# Reshaping a minibinder against ClpS

A tryptophan, with its broad aromatic face and a ring NH able to donate a hydrogen bond, was the most distinctive residue of this largely helical site. The target was ClpS, the bacterial adapter protein of the ATP-dependent Clp protease, and the binder was a 67-residue miniprotein. All structures and effects on binding described here were computed, and none was tested experimentally.

Target sequence: MAESPTPVATPLTTETPSTSAGDGLEARVIVYNCDCHTYQQVIGLFCECIPGMTASRAFELAWKIDHHGEAVVFTGAWKQAEEIAGKLGNGGLRVAIQ

Starting binder: SMTVRLKRDEEKGEVRIEIEDDGPILSVTRDKDGELEFDISEEAFRNNPEAVKLLPAAALALYLDAQ

This is the structural model for those sequences.
Amino acid sequence: MAESPTPVATPLTTETPSTSAGDGLEARVIVYNCDCHTYQQVIGLFCECIPGMTASRAFELAWKIDHHGEAVVFTGAWKQAEEIAGKLGNGGLRVAIQ
Amino acid sequence: SMTVRLKRDEEKGEVRIEIEDDGPILSVTRDKDGELEFDISEEAFRNNPEAVKLLPAAALALYLDAQ
């Protein structure tokens, strides 16, 4: 279960969120499983970095990441998604924006 | 397969984490006074030992919610 060098350092170069009304306004921050953090560490990072996050919701997300390989942890404005993804990545998590 | 659900009952002021696999295995509930209540099936040990190891993290999460 050794981790490889992180191949996703630049997936944060996300593109072209729509600023018009409709489905294209929302960005999704996705976190992937990496075996590099305990549940407690992930819960702490999510609560610190994601506005409105509760510890119980963070636990649910951590479980999904651990067992499904990934989870969407934030949906919202593209600029806010970029800020959140940056903070989570600085905490050592594998993160992408869609 | 195993599922984890977060449920909130606003009328009672309760938050619950339920872990199920073909029926309930364990749950942790934080009531309106912030107290934790645990319900653990002995079948959880027999069928899903992984679910039982999640209990401390679930309890911590519900405890932190009350802070």

Each variant was made from, and compared with, the baseline, meaning the best design up to that point. The first baseline was the starting binder, which could not be placed reliably on the target.

## Ile17Ser and Leu60Pro

Binder Ile17 lay in the second strand and Leu60 in the second helix, neither with assignable contacts. Predicted binding worsened with serine and proline in their places. The variant also lacked a reliable placement, so contacts offered no explanation, although proline may have disturbed the helix.

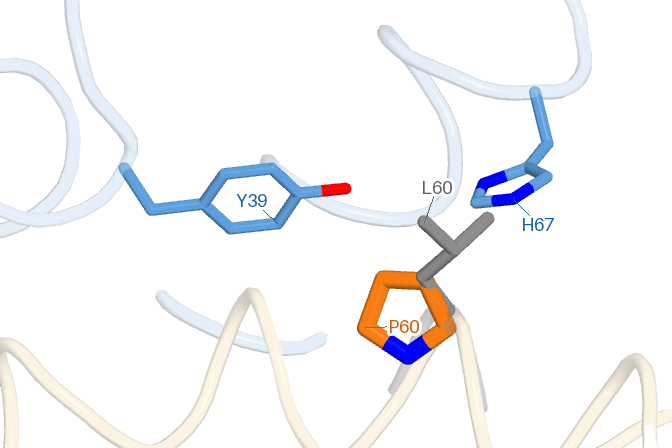
Leu60Pro near target Tyr39 and His67, with the old binder laid onto the new pose; in close-ups the old side chain is gray, the new one orange and target residues blue. The close-ups each come from a single predicted structure, whose polar contacts are dashed; the text counts only contacts that most of the models share.

## Met2Gln and Thr3Met

These replacements altered the start of the binder's first strand, where no contacts had been defined. The predicted consequence for complex formation was a gain, and the variant became the baseline. A credible binding mode emerged, with both Gln2 and Met3 grazing target Trp63. Such light contacts hardly explained the gain, and neither replacement could be credited separately.

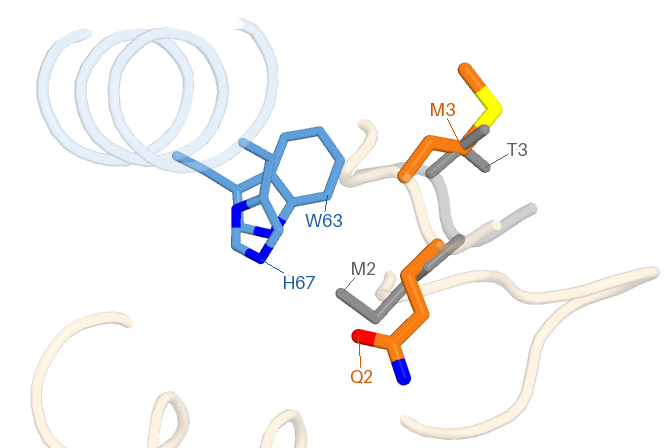
Met2Gln and Thr3Met with target Trp63 and His67.

## Leu6Ser and Asp65Gly

Binder Leu6, in the first strand, rested against target Ser56 and Arg57. Binder Asp65, in the second helix, packed against target Ala55 and Ser56, hydrogen-bonding to their backbone and to the serine side chain. The pair was a large predicted setback, leaving no dependable binding mode. A carboxylate suits exposed backbone NH groups near the start of a helix, so losing it was a plausible cause, though the leucine's packing went too.

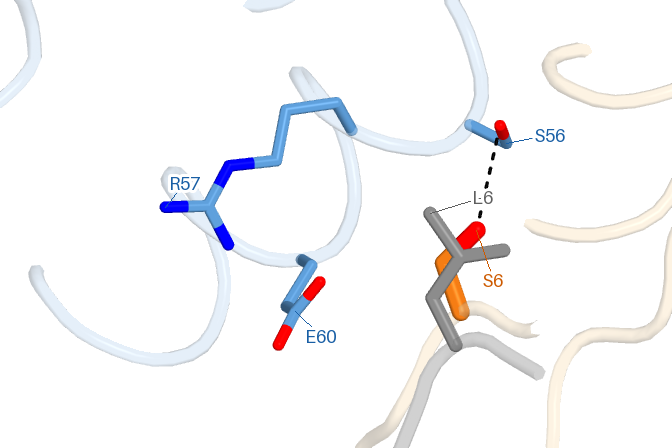
Leu6Ser with target Ser56, Arg57 and Glu60.

## Ala57Pro

Binder Ala57, in the second helix, lay against target Phe59. With proline there, the modelled complex appeared far less stable than the baseline and had no well-defined arrangement. Proline lacks an amide hydrogen, and it probably distorted the helix just where a small side chain allowed close approach to the aromatic ring.

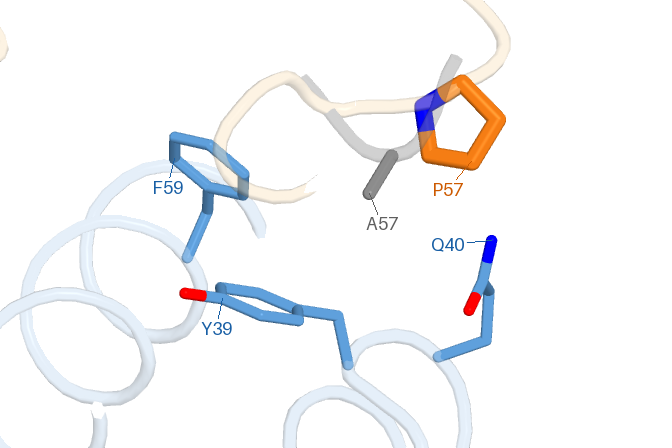
Ala57Pro with target Tyr39, Gln40 and Phe59, the variant laid onto the earlier design's pose.

## Leu54Phe and Ala61Tyr

On the same binder helix, Leu54 met target Tyr39 and Ala61 met target Ala55. With both made aromatic, the binder was expected to grip far more loosely, and its position became uncertain. The rings may have been too bulky for this face, but the variant could not show which mattered.

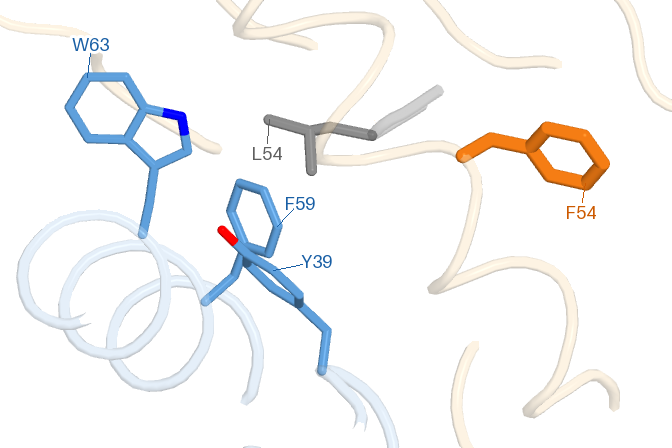
Leu54Phe with target Tyr39, Phe59 and Trp63.

## Val4Glu

Binder Val4, in the first strand, nestled against target Phe59 and Trp63. Glutamate greatly weakened the predicted association, and no convincing complex remained. The likely reason was the cost of burying a charge against aromatic rings that had suited a nonpolar partner.

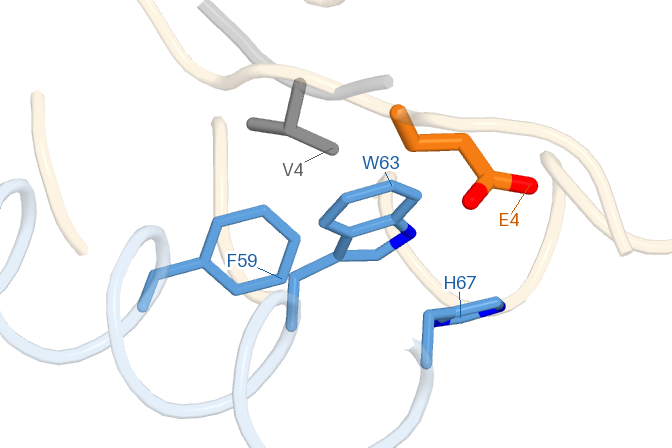
Val4Glu with target Phe59, Trp63 and His67, the variant laid onto the earlier design's pose.

## Met3Trp and Leu64Ala

Binder Met3 only brushed target Trp63, while Leu64, in the second helix, covered target Ala55. Computed binding worsened sharply with these replacements, and the placement was no longer trustworthy. Shortening the leucine may have removed useful packing, or the new tryptophan may have been hard to accommodate.

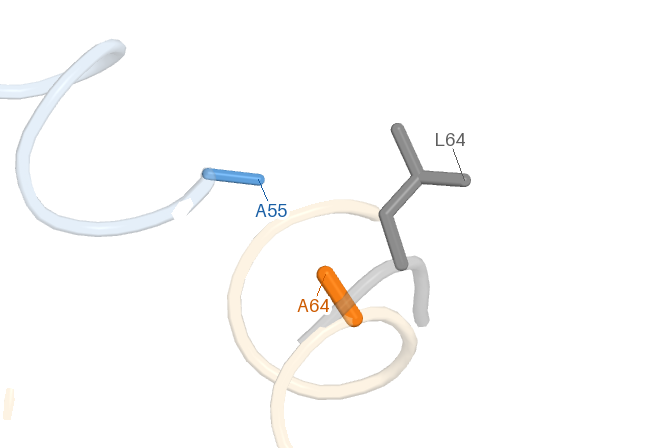
Leu64Ala with target Ala55, the variant laid onto the earlier design's pose.

## Val15Thr

Binder Val15, in the second strand, made only glancing contact with target Ser56. Threonine brought a predicted gain in complex formation and was carried forward. Thr15 had no persistent target contact, so the interface did not explain the result. Threonine keeps the branched shape that strands favor, and its hydroxyl may have suited the interface's edge.

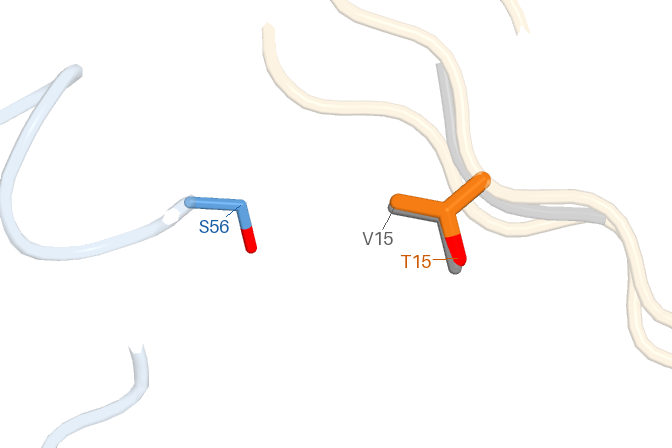
Val15Thr with target Ser56.

## Ala61Lys

The methyl group of binder Ala61 sat against target Ala55. Lysine was a major setback in the prediction, and the binder lost its defined position. An alanine-to-alanine contact probably left little room for a long, charged side chain, a reading that also fitted the earlier tyrosine variant.

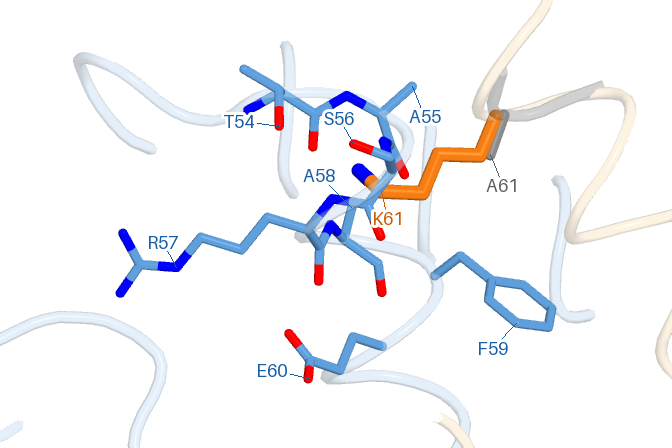
Ala61Lys with target Thr54 through Glu60, the variant laid onto the earlier design's pose.

## Ile17Leu and Asp65Ser

Binder Ile17 now leaned on target Phe59, and Asp65 retained its hydrogen bonds to target Ala55 and Ser56. Carrying leucine and serine, the modelled complex appeared much less stable, with no reliable geometry. Serine is shorter than aspartate and uncharged, so it may have been unable to keep those bonds. The change at position 17 could also have contributed.

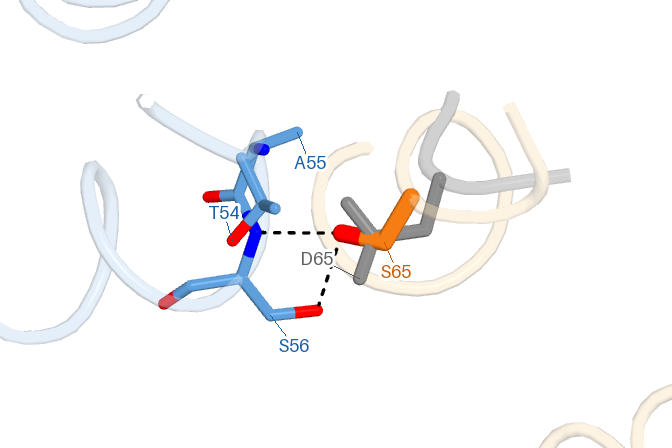
Asp65Ser with target Thr54, Ala55 and Ser56.

## Leu64Glu

Binder Leu64 still packed against target Ala55. With glutamate in its place, the predicted grip was far looser, and the binder could not be located with confidence. This single replacement suggested that the alanine needed a nonpolar partner, since its methyl group offers a carboxylate nothing in return for shedding water.

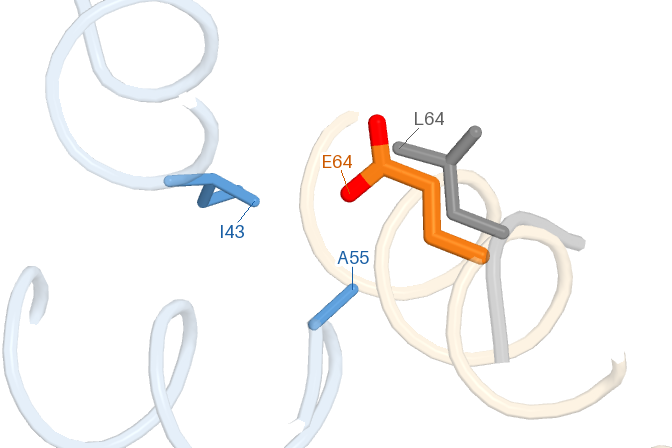
Leu64Glu with target Ile43 and Ala55, the variant laid onto the earlier design's pose.

## Val4Ile and Ala57Leu

Binder Val4 contacted target Phe59 and Trp63, and binder Ala57 now touched both Tyr39 and Phe59 of the target. Enlarging the two side chains greatly weakened the computed association, and no settled binding mode remained. Leucine may have crowded the aromatic rings around position 57, but this pair alone could not assign the cause.

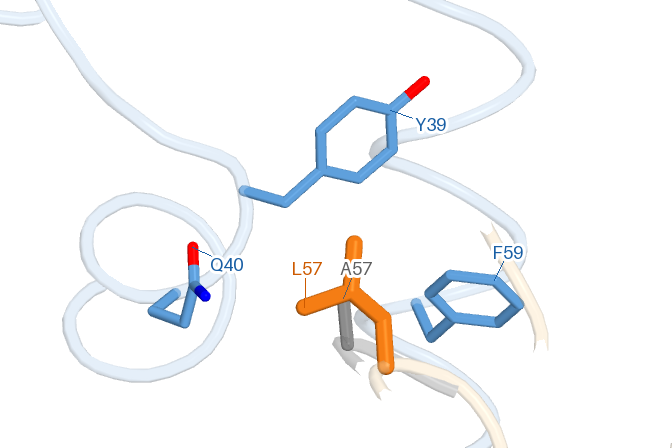
Ala57Leu with target Tyr39, Gln40 and Phe59.

## Met3Leu and Leu6Lys

In the binder's first strand, Met3 skimmed target Trp63 and Leu6 rested on target Ser56. Predicted binding worsened markedly with the pair, leaving the placement unresolved. Like the earlier serine, lysine made position 6 polar, perhaps costing packing at the interface or within the binder. Neither was tried alone, however.

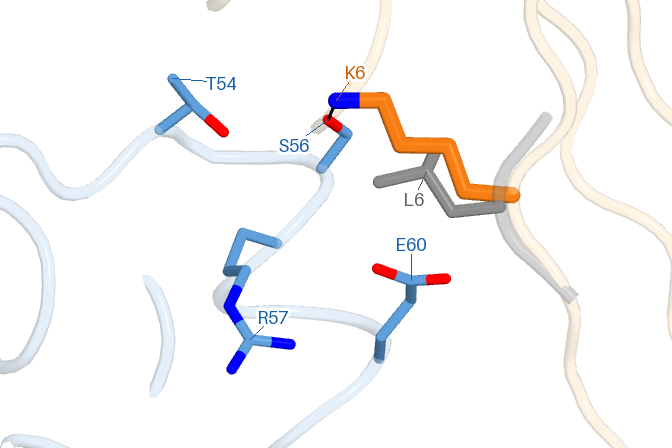
Leu6Lys with target Thr54, Ser56, Arg57 and Glu60.

## Leu62Phe and Leu64Ile

In the binder's second helix, Leu62 lightly touched target Ser56 and Leu64 lay on target Ala55. The modelled consequence was a large loss in complex formation, with no credible arrangement left. Both positions stayed hydrophobic, so shape was the likelier problem, whether the bulk of phenylalanine or the branching of isoleucine close to the helical backbone.

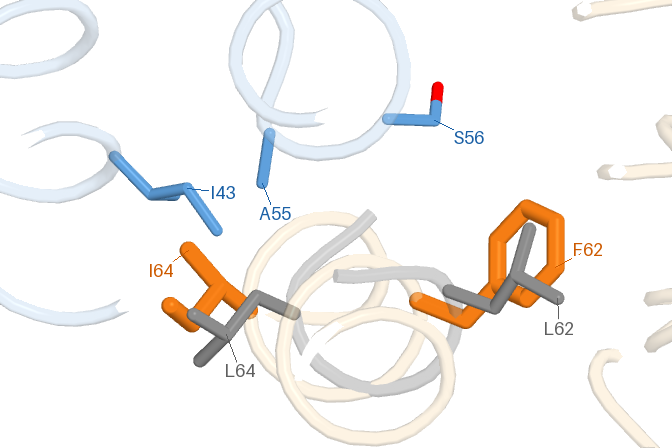
Leu62Phe and Leu64Ile with target Ile43, Ala55 and Ser56.

## Pro24Glu

Binder Pro24, in the third strand, had no lasting contact with the target. Glutamate was a large predicted improvement and joined the baseline. Glu24 likewise stayed clear of the target, but binder Gln2 now packed against target Trp63 and hydrogen-bonded to both Trp63 and His67. The effect seemed indirect: restoring a backbone NH may have regularized the sheet and positioned the first strand better.

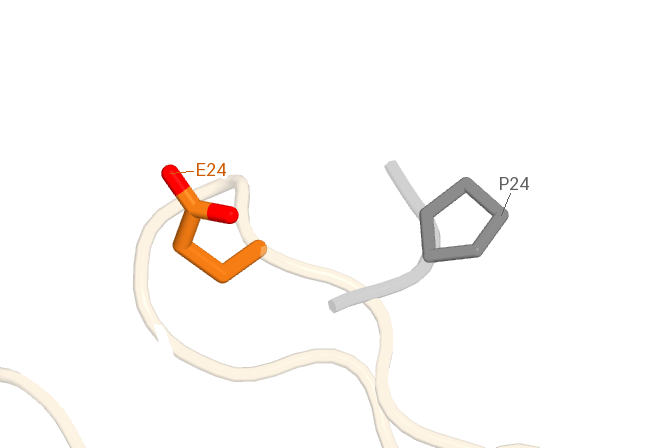
Pro24Glu, with the old binder laid onto the new pose and no target residue near enough to be drawn.

## Lys53Asp and Ala61Val

Binder Lys53, in the second helix, made marginal contact with target Glu3, and Ala61 remained against target Ala55. With aspartate and valine, the computed complex appeared far less stable and lost its defined geometry. Valine was another enlargement at position 61, consistent with a tight space there, although the charge reversal at 53 could have contributed.

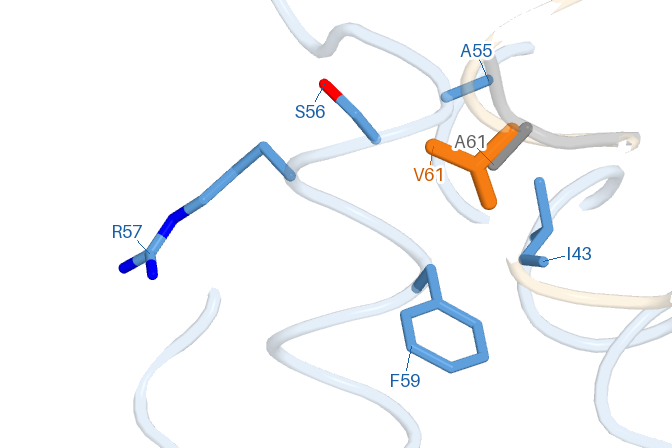
Ala61Val with target Ile43, Ala55, Ser56, Arg57 and Phe59, the variant laid onto the earlier design's pose.

## Val4Ile and Ile17Phe

Binder Val4 lay against target Phe59 and Trp63, and binder Ile17 against Phe59. With both replaced, the binder was predicted to grip more tightly, and the variant became the baseline. Ile4 kept the valine's partners and also reached target Glu60, while Phe17 spread across target Ser56, Phe59 and Glu60. Binder Gln2 stopped packing on Trp63 but kept its hydrogen bonds.

The larger nonpolar side chains probably covered this surface more fully, though neither could be credited alone. Isoleucine's acceptance here also pointed to Ala57Leu as the likelier problem in their earlier pairing.

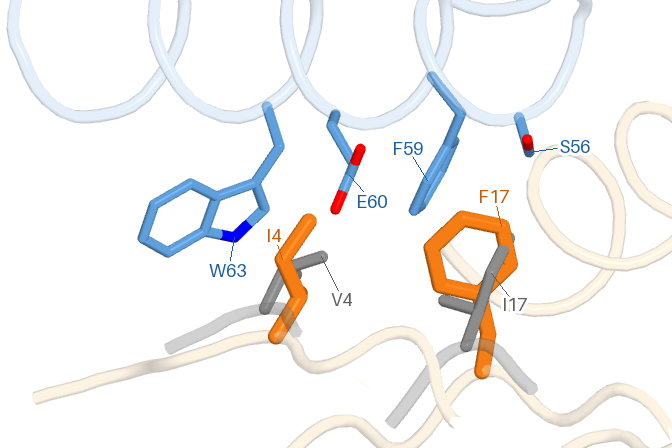
Val4Ile and Ile17Phe with target Ser56, Phe59, Glu60 and Trp63.

## The resulting design and what ClpS favored

That last variant was the best overall, with a confidently modelled interface and far better predicted binding than the start. It carried Met2Gln, Thr3Met, Val4Ile, Val15Thr, Ile17Phe and Pro24Glu.

Final binder: SQMIRLKRDEEKGETRFEIEDDGEILSVTRDKDGELEFDISEEAFRNNPEAVKLLPAAALALYLDAQ

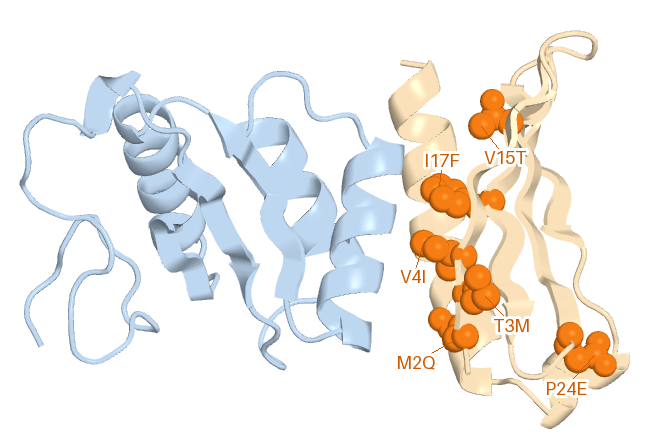
The whole final complex, with the target pale blue, the binder pale orange and side chains that differ from the start as orange spheres.

The predictions favored nonpolar cover for target Phe59 and Trp63, supplied from the binder's strands by Ile4 and Phe17. Polar groups belonged at the edges, with binder Gln2 hydrogen-bonding to target Trp63 and His67, and binder Asp65 to the backbone at target Ala55 and Ser56. The case for that aspartate rested on its contacts and on paired replacements only.

On the binder's second helix, the models favored small side chains, with Ala57 against target Tyr39 and Phe59, Ala58 against Phe59 and Ala61 against Ala55. Around them, binder Leu54, Leu60 and Leu64 packed on target Tyr39, Gln40 and Ala55 respectively. Outside the direct contacts, threonine was preferred to valine at binder position 15, and glutamate to proline at 24. The predictions argued against charge at binder positions 4, 61 and 64, proline in the contacting helix, and added bulk at 57 or 61.